# A minibinder against a nitrate ABC transporter ATP-binding protein

An arginine on a loop marks this site on the nitrate ABC transporter ATP-binding protein from an Acidobacteriota bacterium. Beside it lie a helix with two exposed glycines and a hydrophobic patch. The 70-residue minibinder faces this surface with helices 3 and 4. Every structure and binding effect described here is predicted by computation, not measured.

Target sequence: MNGSFMTIPAIPHARIGMIVGLLEQLNDHGGKVDVYKLSQALRFELDDLVPITEAAELLGFVKIESGDLEFRDLGRSVIDGDENAKKAIFRRQIMANVPLVNRIIVELENEDDHRIGRERILKSLEYSFTPEESERQLNTVVDWARYAELFDYDHDADEFFIPETAETA

Starting binder: MDEKEEKIRDFLKELLEYLDDGDGDSIKYFLEDSDLDRDDLKEVLYAAAKYAEKNNNDAVDLLYYFYFKI

Predicted starting complex, target first:
């Protein structure tokens, strides 16, 4: 209970496609843009845009300073890359910056069948988050981990698992 | 129901059919060839992305990508 629940940051609620699309928009705005101005251009509520910008910052693609969103070099590499390059960058940055993903990987590896139930992870999140926020955290981690090919989710069984292709990494 | 609204609805219906087929390249070309104005296309993309998300369709991130890109 010590430290681990208090030190694990919330994952911003953003899908991979939203993050990449945001980076394309940032590029179209010259690589630096006021976040409020960007929300107006996108016709997107600021409160809905902020989590996407925060996800991009968490993953090391941008910095947010005084309300301005600005590329980091790695963020430019994402939009310049093909799909395989994008996946590789996201895989590296998710593993480096998202402790919940690493915890799930470890728990999966500790199971003989490399599968764990949704409820086990959900209950651990509920020490730090409301039930509703725990669901959102879990859904975000599934989206990011599937894209990065770190682990997968069985929607019929409500289980995380490691697919055969990810085991060779 | 005017001509514009019918056009938007027909476009969405066709897009949803491409989603059911699961071919990302076909979806990409269909979206890129659109003659809808930006606001109409954004509305269609958002609706399609919600549909894809509800159905665990792999095209969901492609749809959100286009939604934010345009």
């Amino acid at each position: 209970m010590n430290g681990s629940f208090m030190t694990i940051p919330a994952i911003p609620h953003a899908r991979i496609g939203m993050i990449v699309g945001l980076l394309e928009q940032l590029n179209d705005h010259g690589g630096k843009v006021d976040v409020y101005k960007l929300s107006q251009a996108l016709r997107f509520e600021l409160d809905d845009l902020v989590p996407i910008t925060e996800a991009a910052e968490l993953l090391g693609f941008v910095k947010i300073e005084s309300g301005d969103l600005e590329f980091r070099d790695l963020g430019r590499s994402v939009i310049d890359g093909d799909e395989n390059a994008k996946k590789a960058i996201f895989r590296r940055q998710i593993m480096a910056n998202v402790p919940l993903v690493n915890r799930i990987i470890v728990e999966l590896e500790n199971e003989d069948d490399h599968r764990i139930g949704r409820e086990r992870i959900l209950k651990s999140l509920e020490y730090s988050f409301t039930p509703e926020e725990s669901e959102r955290q879990l859904n975000t981690v599934v989206d990011w981990a599937r894209y990065a090919e770190l682990f997968d989710y069985d929607h019929d069984a409500d289980e995380f698992f490691i697919p055969e292709t990810a085991e060779t990494a | 129901m005017d001509e514009k609204e019918e056009k938007i609805r027909d476009f969405l219906k066709e897009l949803l059919e491409y989603l059911d087929d699961g071919d990302g390249d076909s979806i990409k070309y269909f979206l890129e060839d659109s003659d809808l104005d930006r606001d109409d296309l954004k509305e269609v993309l958002y609706a399609a992305a919600k549909y894809a998300e509800k159905n665990n369709n792999d095209a969901v991130d492609l749809l959100y990508y286009f939604y934010f890109k345009i």

Each trial mutates the working design, the best binder so far, and is compared with it.

## Helix 4 and the Arg15 loop

Trial 1 combines K42E and Y64L, and the binder is far less likely to bind, by the model. Originally, binder Lys42 grazes target Leu42, while Tyr64 rests on the target's Arg15 and Met18. The variant has no reliable placement, perhaps because leucine cannot cover the same surface as the ring.

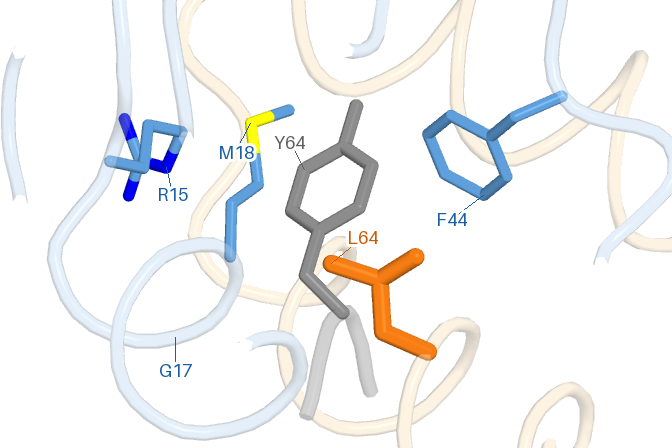
Y64L near target Arg15, Gly17, Met18 and Phe44, with the old side chain gray, the new orange and target residues blue. Dashes in these pictures mark polar contacts in a single prediction; the text follows the consensus of the predictions, so the two can differ.

With Y64D and F68Y in trial 2, the modelled interface deteriorates sharply, leaving no dependable pose. Binder Phe68 normally sits among target Met18, Gly21, Leu42, Phe44 and Ile52. Both mutations bring polar groups to largely nonpolar surface, and either could be responsible.

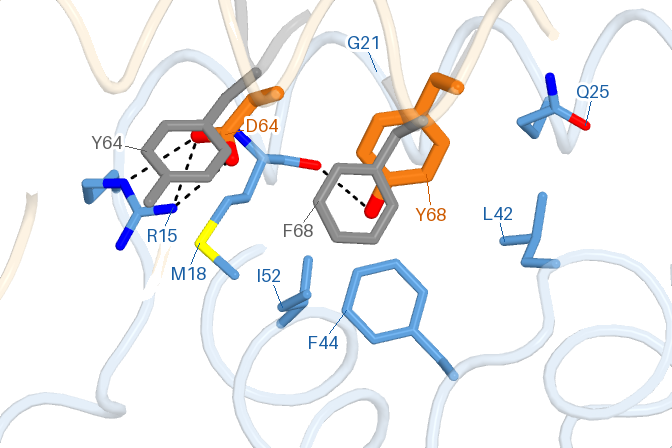
F68Y and Y64D near target Arg15, Met18, Phe44 and Ile52.

Trial 3, E53Y with D61E, is expected to be a much weaker binder. The binder's Glu53 and Asp61 both form salt bridges with target Arg15. Removing one charge and lengthening the other side chain may disrupt this arrangement, though no trustworthy pose emerges to show it.

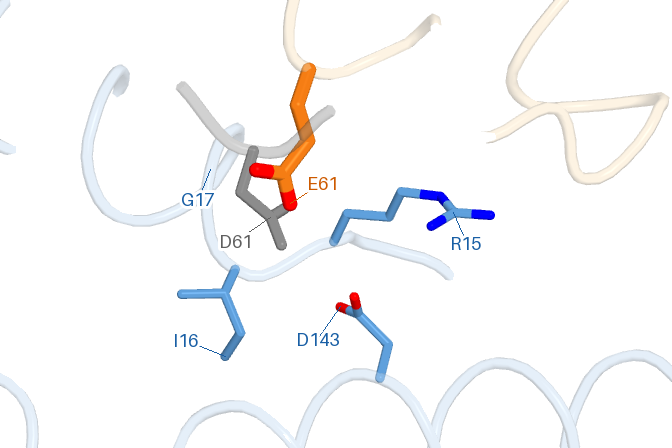
D61E beside target Arg15, Ile16, Gly17 and Asp143.

Trial 4 pairs R38Y with D61N, and the modelled interface improves. Binder Tyr38 packs on target Arg43, replacing a close pairing of positive charges, but loses a hydrogen bond to the target's Ala41 backbone. Binder Asn61 gives up the Arg15 salt bridge, keeps a hydrogen bond to the target's Gly17 backbone and adds one to target Asp143. An amide can donate a hydrogen bond where the old carboxylate faced a like charge, which plausibly helps. Both mutations enter the working design.

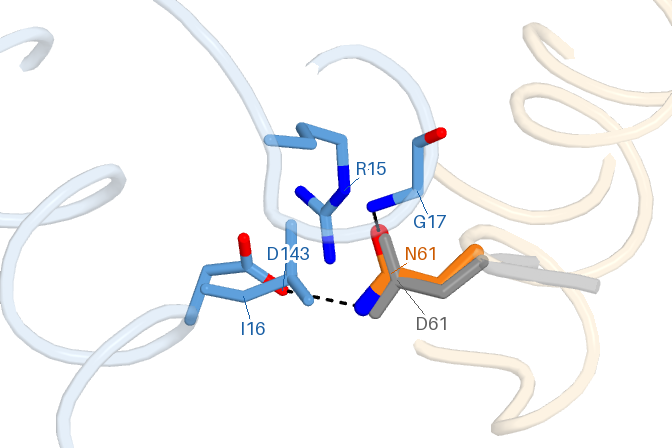
D61N beside target Arg15, Ile16, Gly17 and Asp143.

Y38K and V60A, in trial 5, make the design more likely to bind, by the model, and both are kept. Each loosens a contact: Lys38 only brushes target Arg43, and Ala60 only brushes target Arg15. Elsewhere, binder Glu53, Lys54 and Asn57 gain contacts with target Arg146, His155 and Arg15, respectively, while binder Asn56, Asp58 and Tyr65 lose some. The benefit may come from this resettling. With a positive charge back at 38, removing that charge looks an unlikely explanation for trial 4.

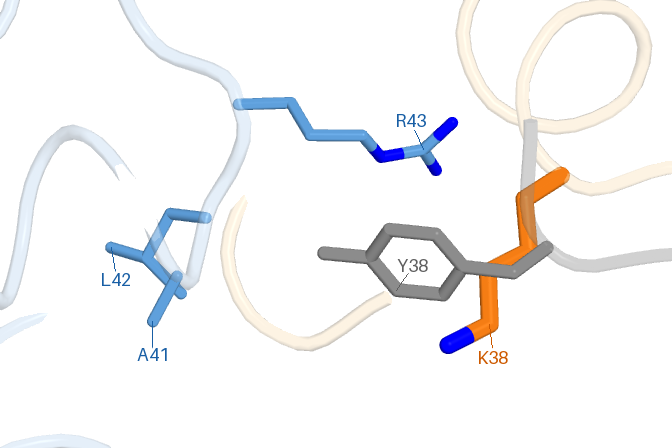
Y38K near target Ala41, Leu42 and Arg43.

## The patch around Met18 and Phe44

Trial 6 introduces K42P and F68P, and a far weaker binder is expected, with no credible pose. Proline lacks the backbone NH that a helix needs, so it may distort both interface helices. It also removes the ring that fills the target's hydrophobic patch.

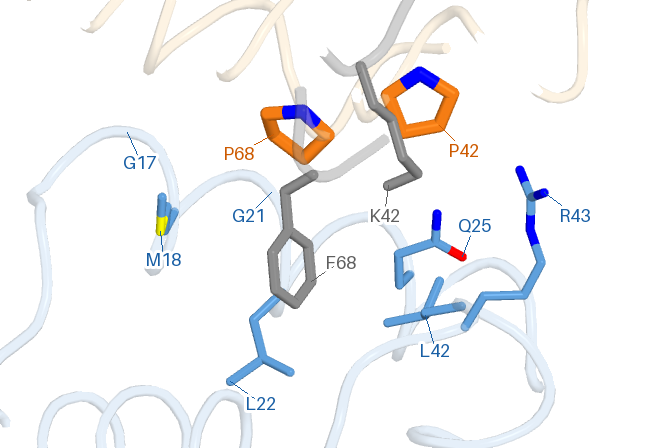
F68P and K42P, laid onto the earlier pose, near target Met18, Gly21, Leu42 and Arg43.

After F68I and K69M in trial 7, the modelled interface improves, and the working design takes both. Binder Ile68 covers less than phenylalanine but keeps target Met18, Gly21 and Phe44. Lys69 offered only a backbone hydrogen bond to target Gln25, whereas Met69 lies along Gly21, Glu24 and Gln25, probably extending the nonpolar cover of that helix. Binder Lys42 also gains a hydrogen bond to the target's Leu42 backbone.

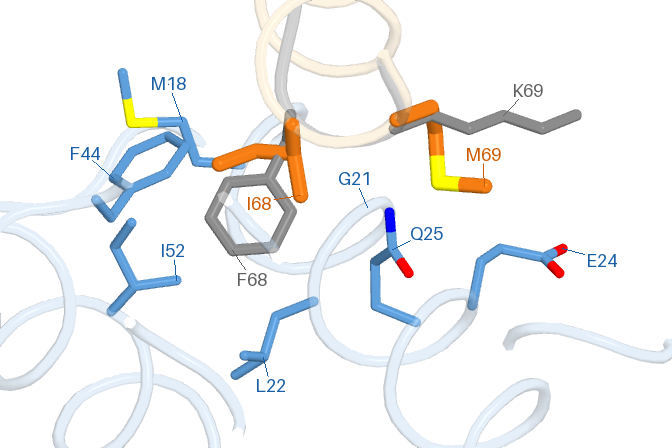
F68I and K69M against target Met18, Gly21, Glu24, Gln25 and Phe44.

Trial 8 tries F66L and I70V, leaving the design much less likely to bind, by the model. Neither binder position touches the target consistently before or after, yet the pose changes. The contacts do not explain this result.

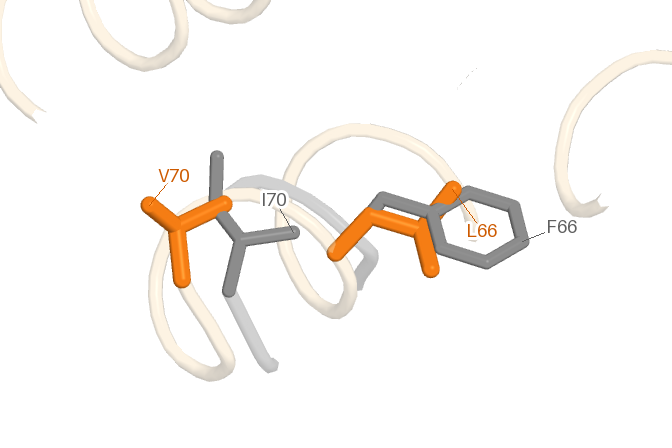
F66L and I70V, with the old binder laid onto the new pose and no target residue close enough to draw.

For Y67L with I68F, trial 9, the modelled interface is about as good as before, and the working design stays. Binder Leu67 barely reaches target Met18 and Phe44, where tyrosine packed. Phe68 regains target Leu22, Leu42, Leu49 and Ile52, but binder Met69 loses Gly21 and Gln25. The gains and losses may cancel.

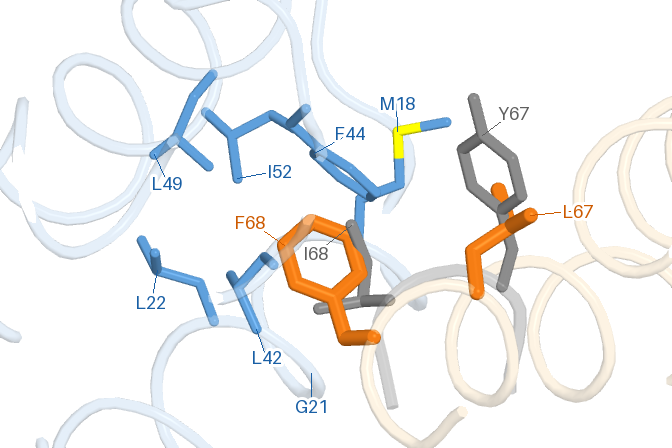
I68F and Y67L near target Met18, Leu22, Phe44 and Ile52.

Trial 10, Y46R with I68F, is expected to be a weaker binder. Phe68 again reaches broadly into the patch, though without its backbone hydrogen bond to target Gln25. Binder Tyr46 packed on target Met18, and arginine finds no lasting partner. Since I68F appeared in a neutral pair, losing Tyr46 is the likelier cause.

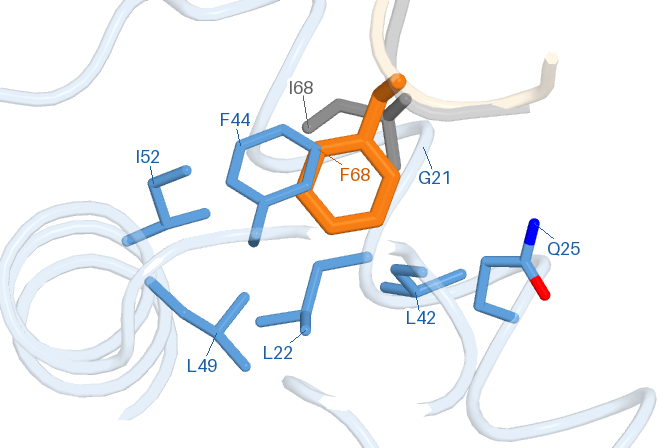
I68F among target Leu22, Leu42, Phe44, Leu49 and Ile52.

In trial 11, E14K and Y46R make the modelled interface deteriorate severely, with no reliable pose. Binder Glu14, in helix 1, has no regular target contact. Losing Tyr46 from target Met18 may matter again, but the contacts do not explain the larger drop.

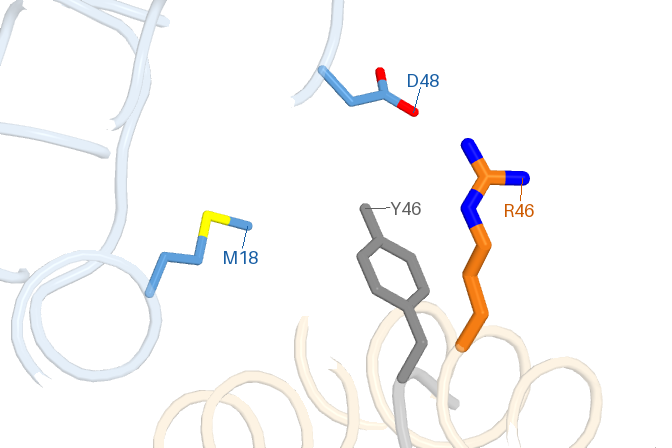
Y46R near target Met18 and Asp48.

A60V and Y64L make up trial 12, which is far less likely to bind, by the model, and cannot be placed with confidence. Earlier designs tolerated Val60 beside target Arg15. Suspicion therefore falls on losing binder Tyr64, whose flat ring spans target Arg15, Gly17 and Met18.

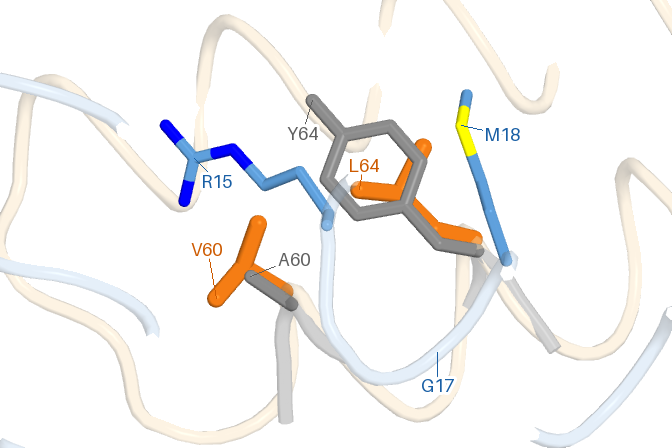
Y64L and A60V beside target Arg15, Gly17 and Met18.

Trial 13 carries Y46V and I68L, and is expected to be a much weaker binder. Both positions leave target Met18 as the binder moves to another surface, where Leu68 meets target Met95, Asn102, Ile105 and Val106. Staying hydrophobic is apparently not enough at these positions; shape may matter too.

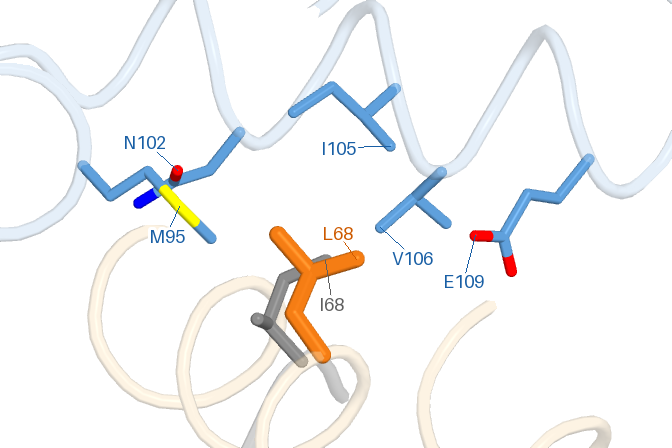
I68L near target Met95, Asn102, Ile105 and Val106, with the old binder laid onto the new pose.

## The polar contacts and the rim

With N57L and Y67L in trial 14, the modelled interface deteriorates greatly and no dependable pose remains. Binder Asn57 hydrogen-bonds to target Arg15 and Asp143, which a leucine side chain cannot do. Y67L was tolerated alongside Phe68 in trial 9, so Asn57 is the likelier loss, although the context differs.

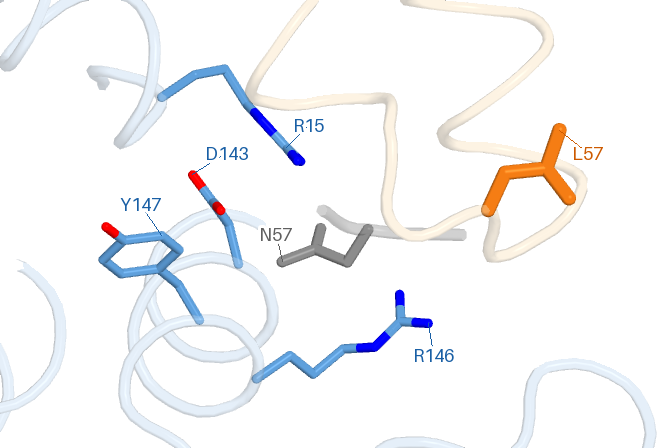
N57L, laid onto the earlier pose, near target Arg15, Asp143, Arg146 and Tyr147.

Trial 15 makes N61D and M69R, and the design is less likely to bind, by the model. Binder Asp61 recovers its salt bridge with target Arg15 but loses the hydrogen bonds to Asp143 and the Ile16 backbone. Arg69 adds a salt bridge to target Asp28, while binder Glu53 and Lys54 lose contacts. The new charge pairs seem not to repay those losses, consistent with trial 4.

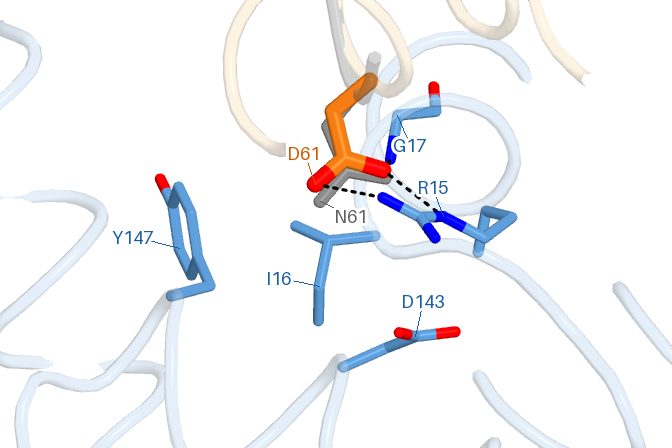
N61D beside target Arg15, Ile16, Gly17 and Asp143.

From D39A and I68Y, trial 16, a far weaker binder is expected. Binder Ala39 cannot keep the aspartate's salt bridge to target Arg43. Tyr68 still occupies the patch but brings a hydroxyl into it, and binder Lys42, Tyr67 and Met69 each lose contact with part of the target. Either mutation could account for the decline.

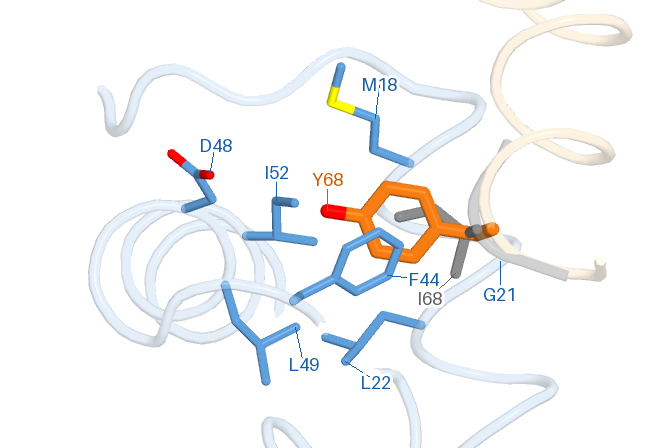
I68Y among target Met18, Gly21, Phe44 and Ile52.

Trial 17 combines E53R and Y67D, and the modelled interface deteriorates markedly, without a credible pose. Arginine replaces the binder glutamate paired with target Arg15, and aspartate replaces a ring on target Met18 and Phe44. Charge repulsion and lost hydrophobic packing are both plausible causes.

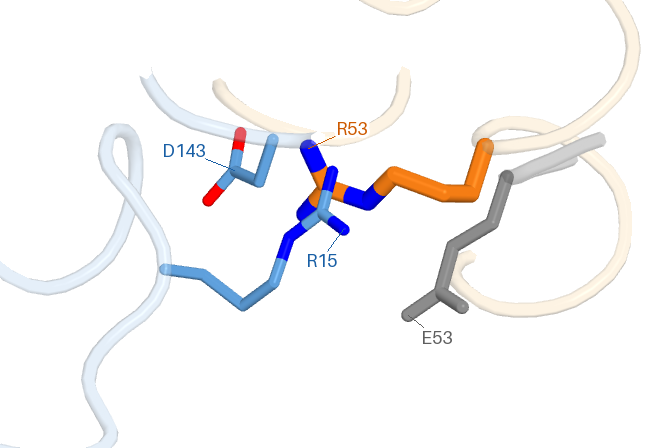
E53R, laid onto the earlier pose, near target Arg15 and Asp143.

Y46I with K54R, in trial 18, is much less likely to bind, by the model, and its placement is uncertain. In the working design, Tyr46 covers target Met18, while Lys54 packs on target His155 and hydrogen-bonds to Arg146 through its backbone. Arginine keeps the lysine's charge, so the lost ring seems the greater disturbance.

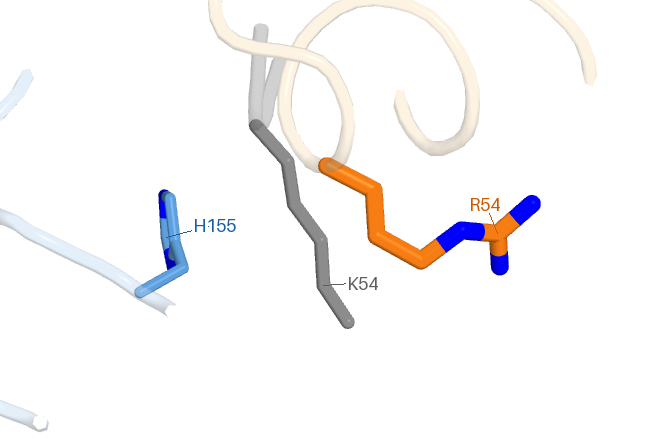
K54R beside target His155.

Trial 19 pairs K54R with N56S, and the modelled interface is essentially unchanged in quality, so neither is adopted. Binder Arg54 stays on target His155 and adds a salt bridge to Asp156, but loses the Arg146 hydrogen bond. Ser56 gives up a marginal contact with target Arg146. This tolerance points further toward Y46I in trial 18.

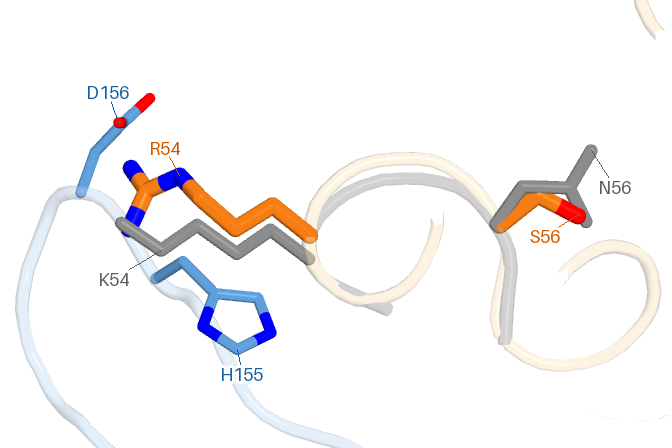
K54R and N56S near target His155 and Asp156.

## What the site favors

The best design comes from trial 7 and differs from the start by R38K, V60A, D61N, F68I and K69M. It is expected to be a much stronger binder, with a confidently modelled interface.

Final binder: MDEKEEKIRDFLKELLEYLDDGDGDSIKYFLEDSDLDKDDLKEVLYAAAKYAEKNNNDAANLLYYFYIMI

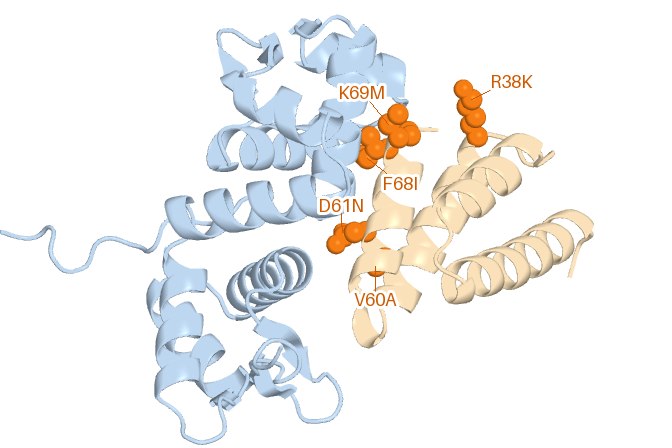
The final complex, with the target pale blue, the binder pale orange and side chains that differ from the start as orange spheres.

Because mutations come in pairs, preferences at single positions are inferences. Around the target's Arg15 and Asp143, the predictions favor neutral amides at binder positions 57 and 61, an acid at 53 and a small residue at 60. Binder Asp39 supplies an acid for target Arg43, and either lysine or arginine appears to suit 54.

Over the target's Met18, Phe44 and glycine-bearing helix, they favor tyrosines at binder positions 46 and 64, isoleucine or phenylalanine at 68, and methionine at 69. Binder Tyr65, never varied, and Tyr67 complete this face.

The predictions argue against replacing Tyr46 or Tyr64, placing prolines in the interface helices, bringing polar groups into the hydrophobic patch, or trading the Asn61 hydrogen bonds for a salt bridge. Even binder positions 66 and 70, without steady target contacts, warrant caution.